Nanobody recognition of a dinitrogenase iron-molybdenum cofactor biosynthesis protein

The target was the dinitrogenase iron-molybdenum cofactor biosynthesis protein of Candidatus Verstraetearchaeota: MKLAIVTDDGVNVSKHFGRAPYYLVVEVEGSSIKEKRLVPKLGHGQFHHGAHQQESRGPHMGSDQKHRAIINPISDCQVVICGGMGMGAYQSLILNGIRPIITNIDRAEEAIDAYLNGRIEDHPELIH

Starting nanobody, numbered sequentially rather than by an antibody scheme: QVQLVESGGGLVQAGDSLRLSCAASGRSVRFYDMGWFRQALGKEREFVAVIDRFRGETYYTDSVKGRFTISRDNAKNTVYLQMNSLKPEDTAVYYCARTNIYRPDIQSEADIYKYWGQGTQVTVSS

A model of the two together, with the target as the first chain:
């Protein structure tokens, strides 16, 4: 199975799902880590936020389109761990079959260990 | 502040049905795994049923499968246990519980549940 940690630097859990530039993707067999790799993630700065698309005269890119583009690189992951996200991103992950876990753990390695030991806590109050 | 308040218990005869309710305060039940546990006199608390927050999947202990149904109503912030074909061995105090811990293999373990109701008595006479 695979889990993804949303991160700015490969070391720390990001508190900002939409802005973070990376997923740390961890492949797990049982409770053993088989592989970790840093995967580029689309962030807010990589989307058009207005009518500046060559063919667009309409409103900003919708949050559903943005979330699908952000989620696509981890579509084979069962779990995503982040320190915070918007309700729209949270719901989009669930709709795409990816379990969101919102953690107050700062270090990615500690969050992975908490997940593998079966004691990671979810903090839905950190949804913004 | 999370409060879980069970209701709907009572004295019934074997073969009767009851519906238990668990009214939750605070954040919506949709964000948590919600479970029912029971404790008969002189016994340890045992798992009955759980509804998963992710996709609403349900799991039951073997002795209640086909007779009990857990459900939720997110608009009312309430979880239900429909109990059909009640037996004397179903006599217990029934507890609603909530967890924010993710453990895919052991949602039936009471020790991951941090918040508990006060319980409602169900007594099934023969």
């Amino acid at each position: 199975m695979k889990l993804a940690i949303v991160t700015d630097d490969g070391v720390n859990v990001s508190k900002h799902f939409g802005r973070a530039p990376y997923y740390l993707v961890v492949e797990v067999e049982g409770s053993s880590i088989k592989e970790k790799r840093l995967v580029p993630k689309l962030g807010h700065g990589q989307f058009h936020h207005g009518a500046h698309q060559q063919e667009s005269r309409g409103p900003h890119m919708g949050s559903d389109q943005k979330h699908r583009a952000i989620i696509n690189p981890i579509s084979d992951c069962q779990v995503v761990i982040c320190g915070g996200m918007g309700m729209g991103a949270y719901q989009s992950l669930i709709l795409n079959g990816i379990r969101p876990i919102i953690t107050n753990i700062d270090r990615a390695e500690e969050a992975i260990d908490a997940y593998l030991n079966g004691r990671i806590e979810d903090h839905p109050e950190l949804i913004h | 502040q999370v409060q879980l308040v069970e209701s709907g218990g009572g004295l019934v005869q074997a073969g009767d049905s009851l519906r238990l309710s668990c009214a939750a305060s605070g954040r919506s039940v949709r964000f948590y795994d919600m479970g029912w546990f029971r404790q008969a006199l002189g016994k340890e608390r045992e798992f009955v049923a759980v509804i998963d927050r992710f996709r609403g999947e349900t799991y039951y202990t073997d002795s209640v499968k086909g007779r009990f149904t857990i459900s939720r109503d997110n608009a009312k912030n309430t979880v239900y246990l429909q109990m059909n074909s009640l037996k004397p061995e179903d006599t217990a105090v029934y507890y609603c519980a909530r967890t924010n811990i993710y453990r895919p293999d052991i949602q039936s373990e009471a020790d991951i549940y941090k918040y508990w109701g006060q319980g409602t008595q169900v007594t099934v006479s023969s």

All structures and binding effects described here were predicted by computation, not measured.

1. The first mutant was E57->R/Y102->V/D105->N/D111->E. Of these binder residues, only Y102 in CDR3 had made steady contact, lying against target R99, I101 and Y115 and pairing backbones with target I120. The variant was predicted to be an improved binder and became the current lead. V102 kept all but the contact with target Y115, which binder P104 took up. The other edited positions remained unengaged, so the contacts did not explain the gain.

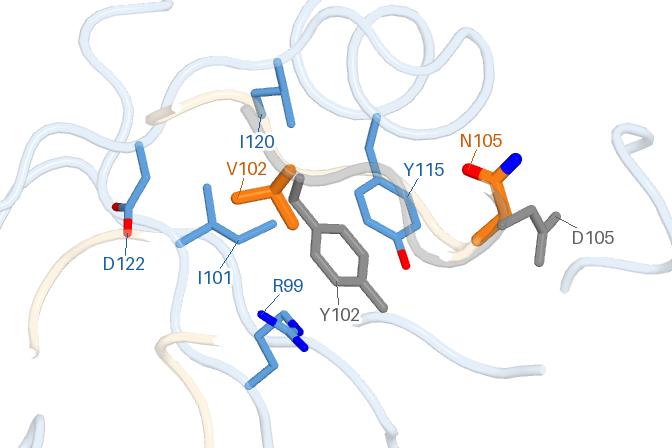
Y102->V/D105->N near target R99, I101, Y115 and I120, with old side chains gray, new ones orange and target residues blue. The close-ups each come from a single predicted structure, whose polar contacts are dashed; the text goes by what most predictions agree on, which may be fewer bonds.

2. In R55->Y/P104->D, the CDR2 arginine had hydrogen-bonded to the backbone of target I94, and the CDR3 proline had rested on target Y115. The modelled mutant associated more readily than the current lead and replaced it. Y55 packed against target I94 and R99, while D104 formed a salt bridge with target R99 and a hydrogen bond to target Y115. Removing a positive charge and adding a negative one plausibly suited this arginine-bearing surface.

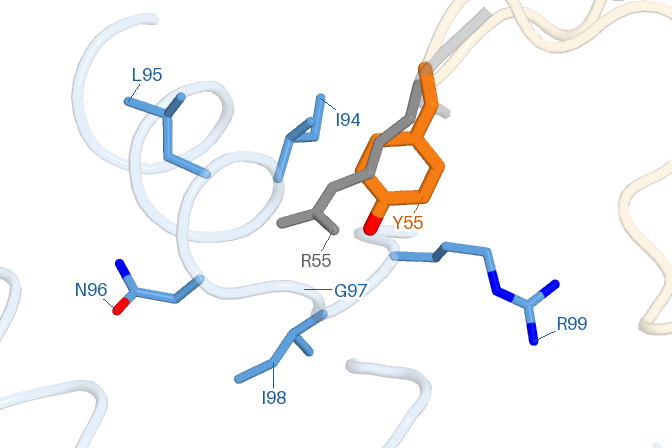
R55->Y beside target I94, G97, I98 and R99.

3. R103->E/D104->I replaced that aspartate and the adjacent arginine, which had touched target G118 and hydrogen-bonded to its backbone and to target R99. The prediction was for a far worse binder. E103 found no steady partner, and I104 lay against target Y115, L116 and G118. Lost polar bonds were a likely cause, since glutamate cannot donate to a backbone carbonyl as arginine can.

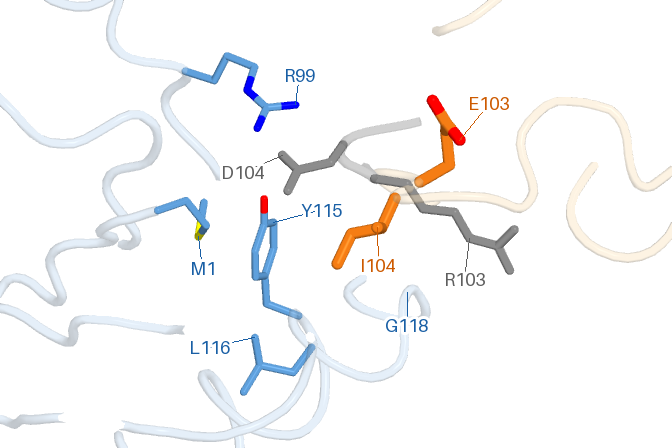
R103->E/D104->I near target R99, Y115, L116 and G118.

4. R27->Y/Y32->L altered CDR1, where R27 had leaned on target E125 and Y32 on target P124. The variant behaved in the model as a severely compromised binder. Y27 still reached target E125, but L32 lost contact and binder F31 left target I127. Aromatic rings pack well on proline, and leucine may have been a poor substitute.

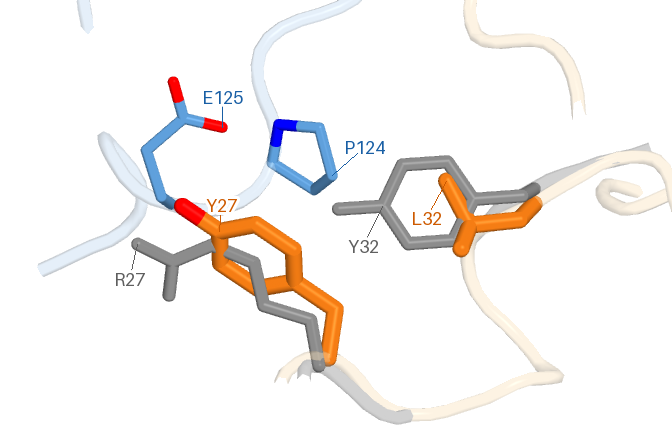
R27->Y/Y32->L beside target P124 and E125.

5. In CDR2, R53->Y/Y55->T replaced an arginine salt-bridged to target D122 and the tyrosine covering target I94 and R99. Predicted association fell far below that of the current lead. Y53 hydrogen-bonded to target Y90, D122 and the P100 backbone, but T55 made no steady contact, and target R99 exchanged binder D104 for D52 as its partner. The new bonds apparently could not repay the lost charge pair and packing.

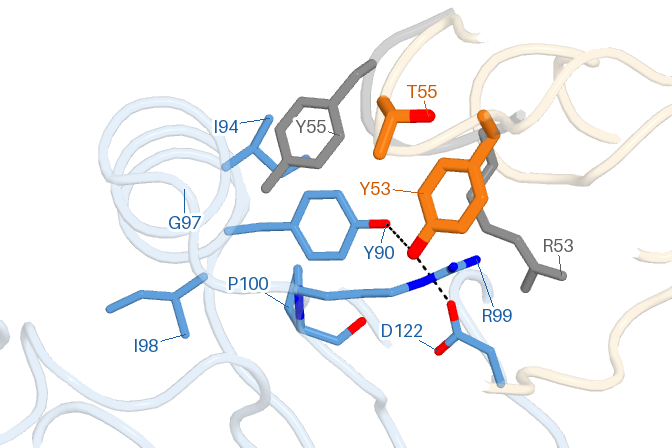
R53->Y/Y55->T near target Y90, I94, R99, P100 and D122.

6. The next mutant was F31->L/Y32->L/V102->T/D104->E. F31 had nestled among target M87, Y90, P124 and I127, with Y32 also on P124. V102 had touched target I101, I120 and D122, and D104 had bonded to target R99 and Y115. The computed verdict was a much poorer binder. No reliable binding mode emerged, leaving the loss of both CDR1 rings as only a suspect.

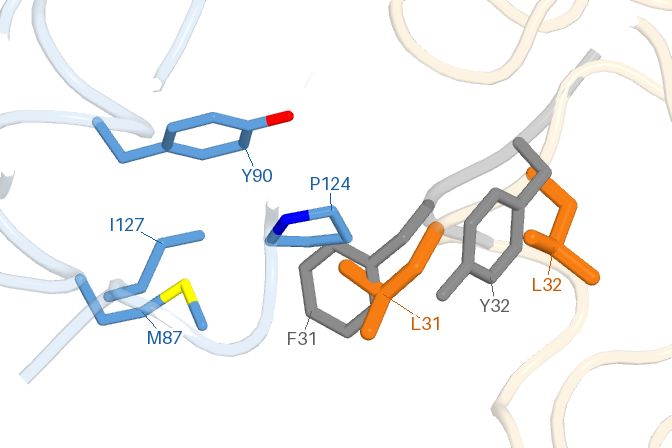
F31->L/Y32->L laid onto the earlier design's pose, near target M87, Y90, P124 and I127.

7. R27->H/R53->K/V102->N/D104->L changed the residue on target E125, the partner of target D122, the valine on target I101 and the aspartate bridging to target R99. The variant was predicted to be about equivalent to the current lead, which stayed. H27 disengaged, K53 preserved the salt bridge, and L104 packed on target V79. N102 hydrogen-bonded to target R99, D122 and the P100 backbone, while binder D52 paired with target R99. These substitutes may have offset the loss of D104.

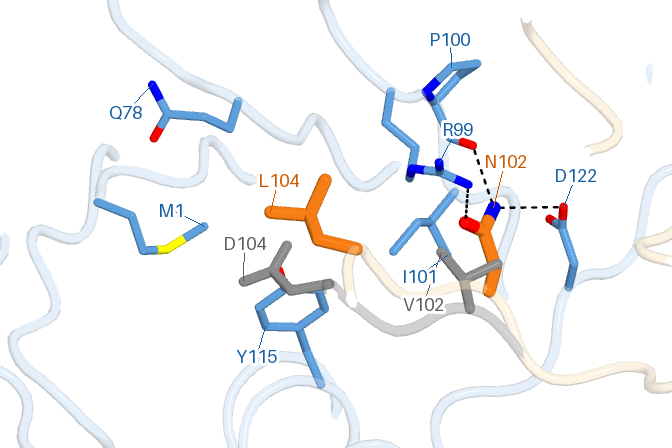
V102->N/D104->L near target R99, P100, I101, Y115 and D122.

8. F31->I/Y32->N changed only the two CDR1 residues that had shared target P124, F31 also reaching target M87, Y90 and I127. Modelled association was much weaker than for the current lead, and the binder could not be placed with confidence. At least one of the rings therefore seemed necessary for this largely nonpolar patch.

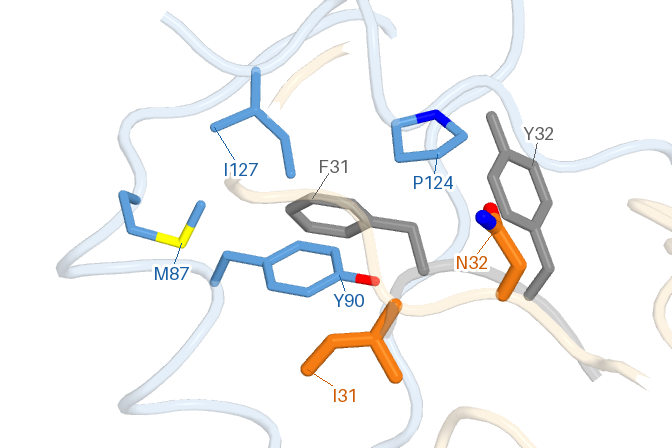
F31->I/Y32->N with target M87, Y90, P124 and I127.

9. F31->N/R53->K/F54->W/D104->S involved the same patch, both salt bridges to target D122 and R99, and F54, which had lain on target I94, R99 and P100. The prediction marked it as far worse. K53 and W54 kept their predecessors' partners, whereas N31 retained only target P124 and S104 merely grazed target R99 and Y115. The two smaller polar residues were the likelier culprits.

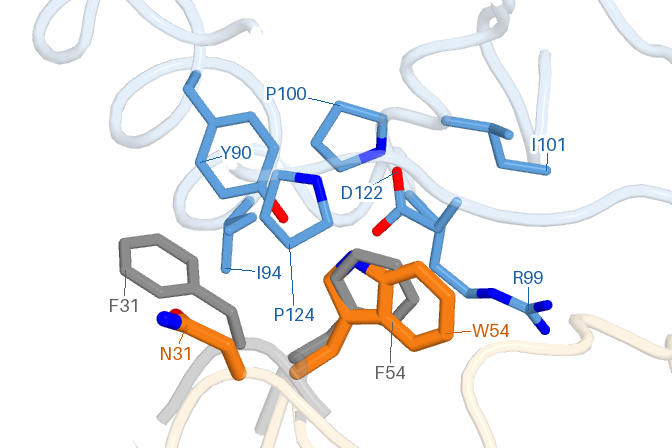
F31->N/F54->W near target Y90, I94, R99, P100 and P124.

10. F31->M/F54->Y/N100->H/I101->W edited both phenylalanines and the start of CDR3. There N100 had hydrogen-bonded to the backbone of target D122, and binder I101 had packed on target R119 and E121. The variant was predicted to be a badly compromised binder. It had no dependable pose, so crowding by the larger CDR3 residues could not be separated from the loss of either phenylalanine.

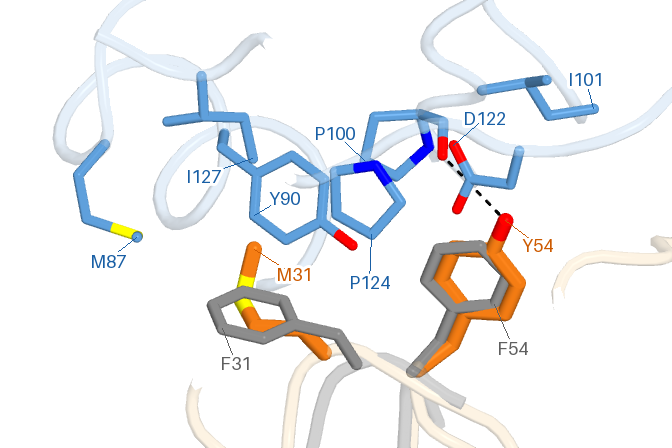
F31->M/F54->Y near target M87, Y90, P100, P124 and I127.

11. V102->Y/Q107->N restored the original tyrosine in place of the valine on target I101 and D122; Q107 had had no steady partner. The mutant was computed to associate more readily and became the current lead. Y102 kept the backbone pairing with target I120, spread across target V79, R99, I101, Y115 and I120, and hydrogen-bonded to R99. N107 stayed unengaged. The broader packing probably helped, although the first mutant had improved while losing this tyrosine, so its value may have depended on neighbours such as binder D104.

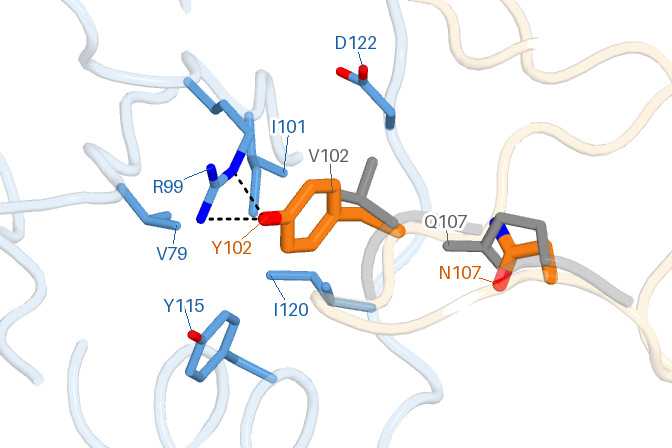
V102->Y/Q107->N with target V79, R99, I101, Y115 and I120.

12. In R30->N/Y55->Q/D104->E/K114->Y, R30 had brushed target M87 and Q91, and Y55 had covered target I94 and R99. D104 and K114 had formed salt bridges with target R99 and E121, respectively. The computed result was a far worse binder. E104 reproduced the aspartate's contacts, but the other new residues made no steady ones. Losing the Y55 packing or the K114 charge pair probably mattered most.

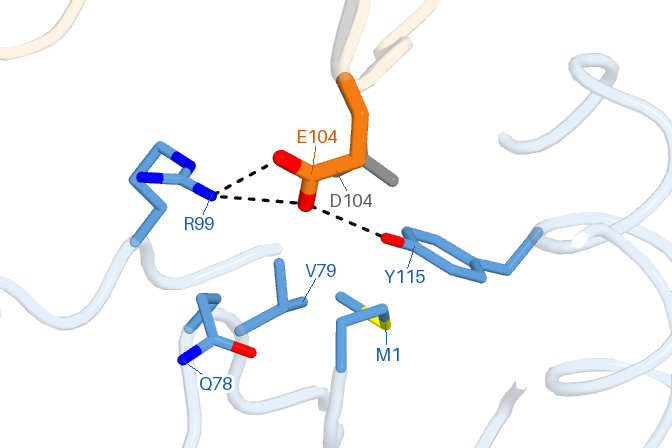
D104->E beside target V79, R99 and Y115.

13. R30->W/Y102->I/R103->F/K114->N replaced the peripheral R30, the broadly packed Y102, and the partners of target G118 and E121. The variant behaved in the model as a greatly weakened binder. W30 reached target Y90 and I94, but I102 missed target V79 and Y115, F103 lacked the hydrogen bond to target G118, and N114 scarcely met target E121. The salt bridge from binder R53 also broke. Added nonpolar contact apparently did not compensate.

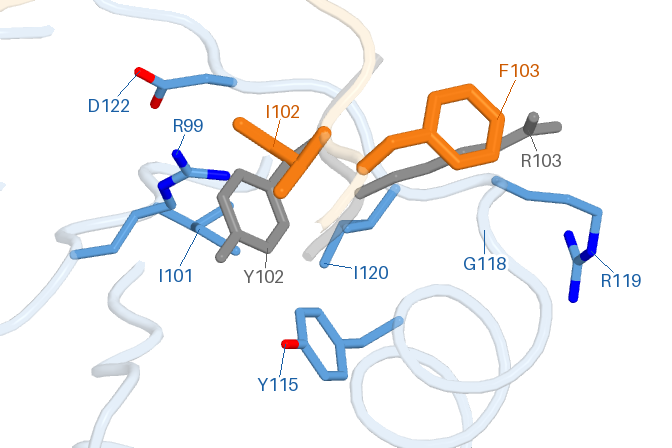
Y102->I/R103->F near target R99, I101, Y115, G118 and I120.

14. The single edit I106->P fell at a CDR3 position with no steady target contact. The mutant was predicted to associate more readily than the current lead and succeeded it. P106 was equally unengaged, so contacts offered no explanation. Proline restricts backbone motion and may have favored the loop's bound shape.

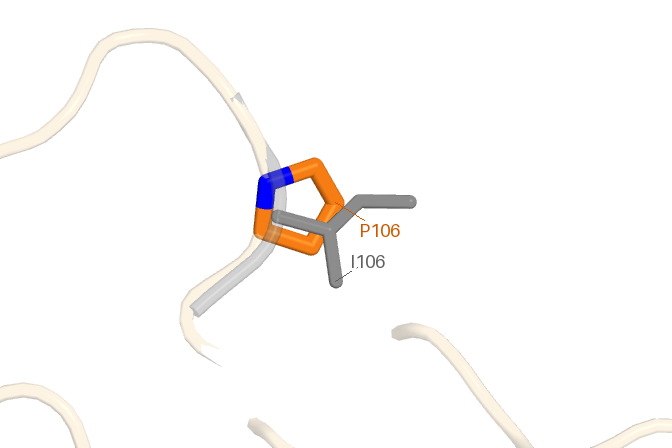
I106->P, with no target residue close enough to be drawn.

15. F31->Y/F54->D/I101->F/R103->T changed the rings on target M87 and I94, the isoleucine on target R119 and E121, and the arginine bonded to target G118. The prediction was again for a much worse binder, with no trustworthy pose. Placing a charge against target I94 and P100 was one plausible cause among several.

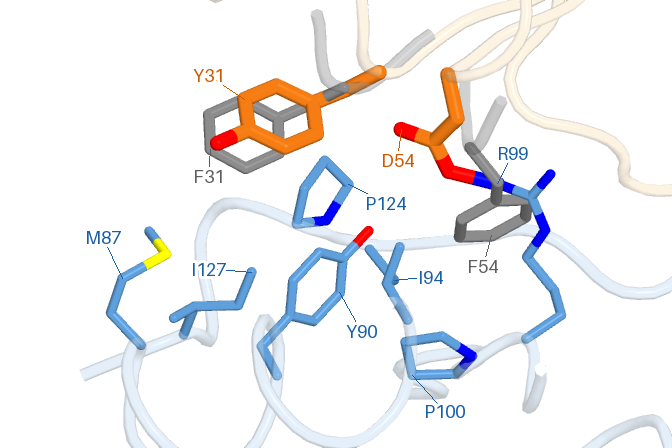
F31->Y/F54->D near target M87, Y90, I94, P100 and P124.

16. F54->E/Y55->F altered the CDR2 rings on target I94 and R99; F54 had also touched target P100, and Y55 had bonded to the target I94 backbone. The variant was predicted to be severely compromised. F55 kept the packing without the hydrogen bond, while E54 left target R99 and P100, touching Y90 and I94. Binder D52 again replaced D104 as the partner of target R99. Position 54 seemed to need nonpolar surface despite the nearby positive charge.

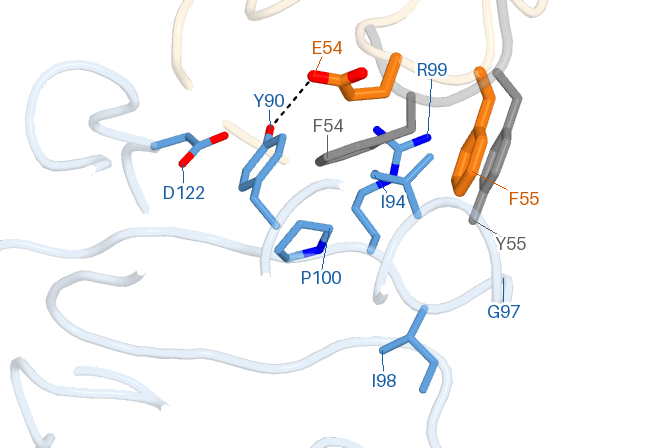
F54->E/Y55->F near target Y90, I94, R99 and P100.

17. Y55->L/S108->T replaced that same tyrosine and a CDR3 serine without steady contacts. The modelled mutant associated about as readily as the current lead, which was retained. L55 touched only target I94, and T108 remained free. Nonpolar contact with target I94 thus appeared sufficient, suggesting that the lost hydrogen bond had mattered little in the previous mutant.

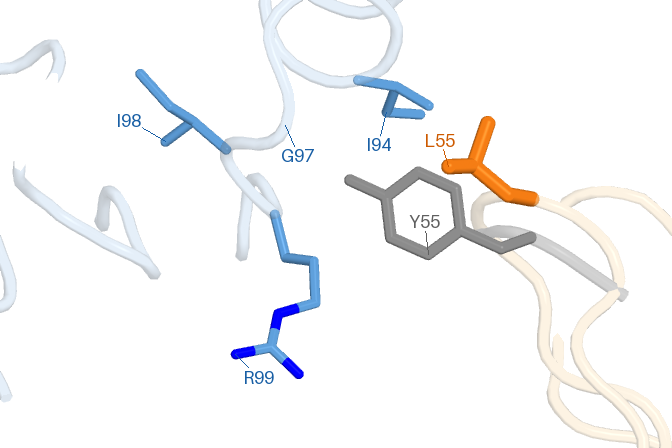
Y55->L beside target I94 and R99.

18. Y102->H/R103->M changed the tyrosine spanning target V79, R99, I101, Y115 and I120, and the arginine on target G118. The computed verdict was a far worse binder. H102 kept the backbone pairing but packed less widely and lost the hydrogen bond to target R99. M103 left target G118, and binder Y55 and N100 each lost a hydrogen bond. Since earlier leads had tolerated valine at 102, the missing arginine was the stronger suspect.

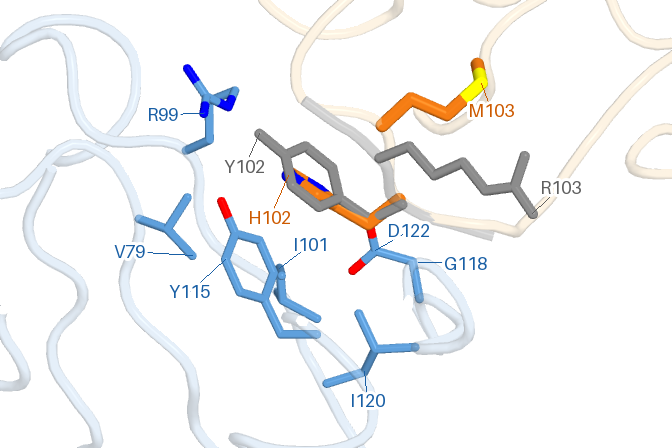
Y102->H/R103->M near target V79, R99, I101, Y115 and G118.

The best design was mutant 14, which carried R55->Y/E57->R/P104->D/D105->N/I106->P/Q107->N/D111->E. It had a confidently modelled interface and was predicted to bind far better than the starting nanobody.

Final sequence: QVQLVESGGGLVQAGDSLRLSCAASGRSVRFYDMGWFRQALGKEREFVAVIDRFYGRTYYTDSVKGRFTISRDNAKNTVYLQMNSLKPEDTAVYYCARTNIYRDNPNSEAEIYKYWGQGTQVTVSS

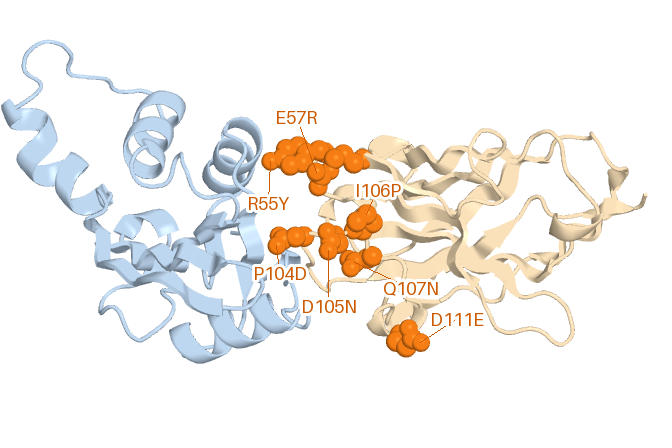
The final complex, with the target pale blue, the binder pale orange and side chains that differ from the start shown as orange spheres.

Most edits were tested in groups, so individual preferences remained inferences. In CDR1, the predictions favored aromatic F31 and Y32 on the target patch around P124. In CDR2, they favored a positive residue at 53 for target D122, a ring at 54 over target I94, R99 and P100, and tyrosine or leucine at 55 against target I94.

In CDR3, they favored backbone pairing of binder N100 and Y102 with target D122 and I120, with the tyrosine ring packed between target R99 and Y115. They also favored R103 against target G118, proline at 106, and aspartate at 104 facing target R99, although one mutant managed without that acid.

The edits to avoid were those recurring in much poorer predicted binders: any tested replacement of binder F31, Y32, R103 or K114, an acid at 54, and threonine or glutamine at 55.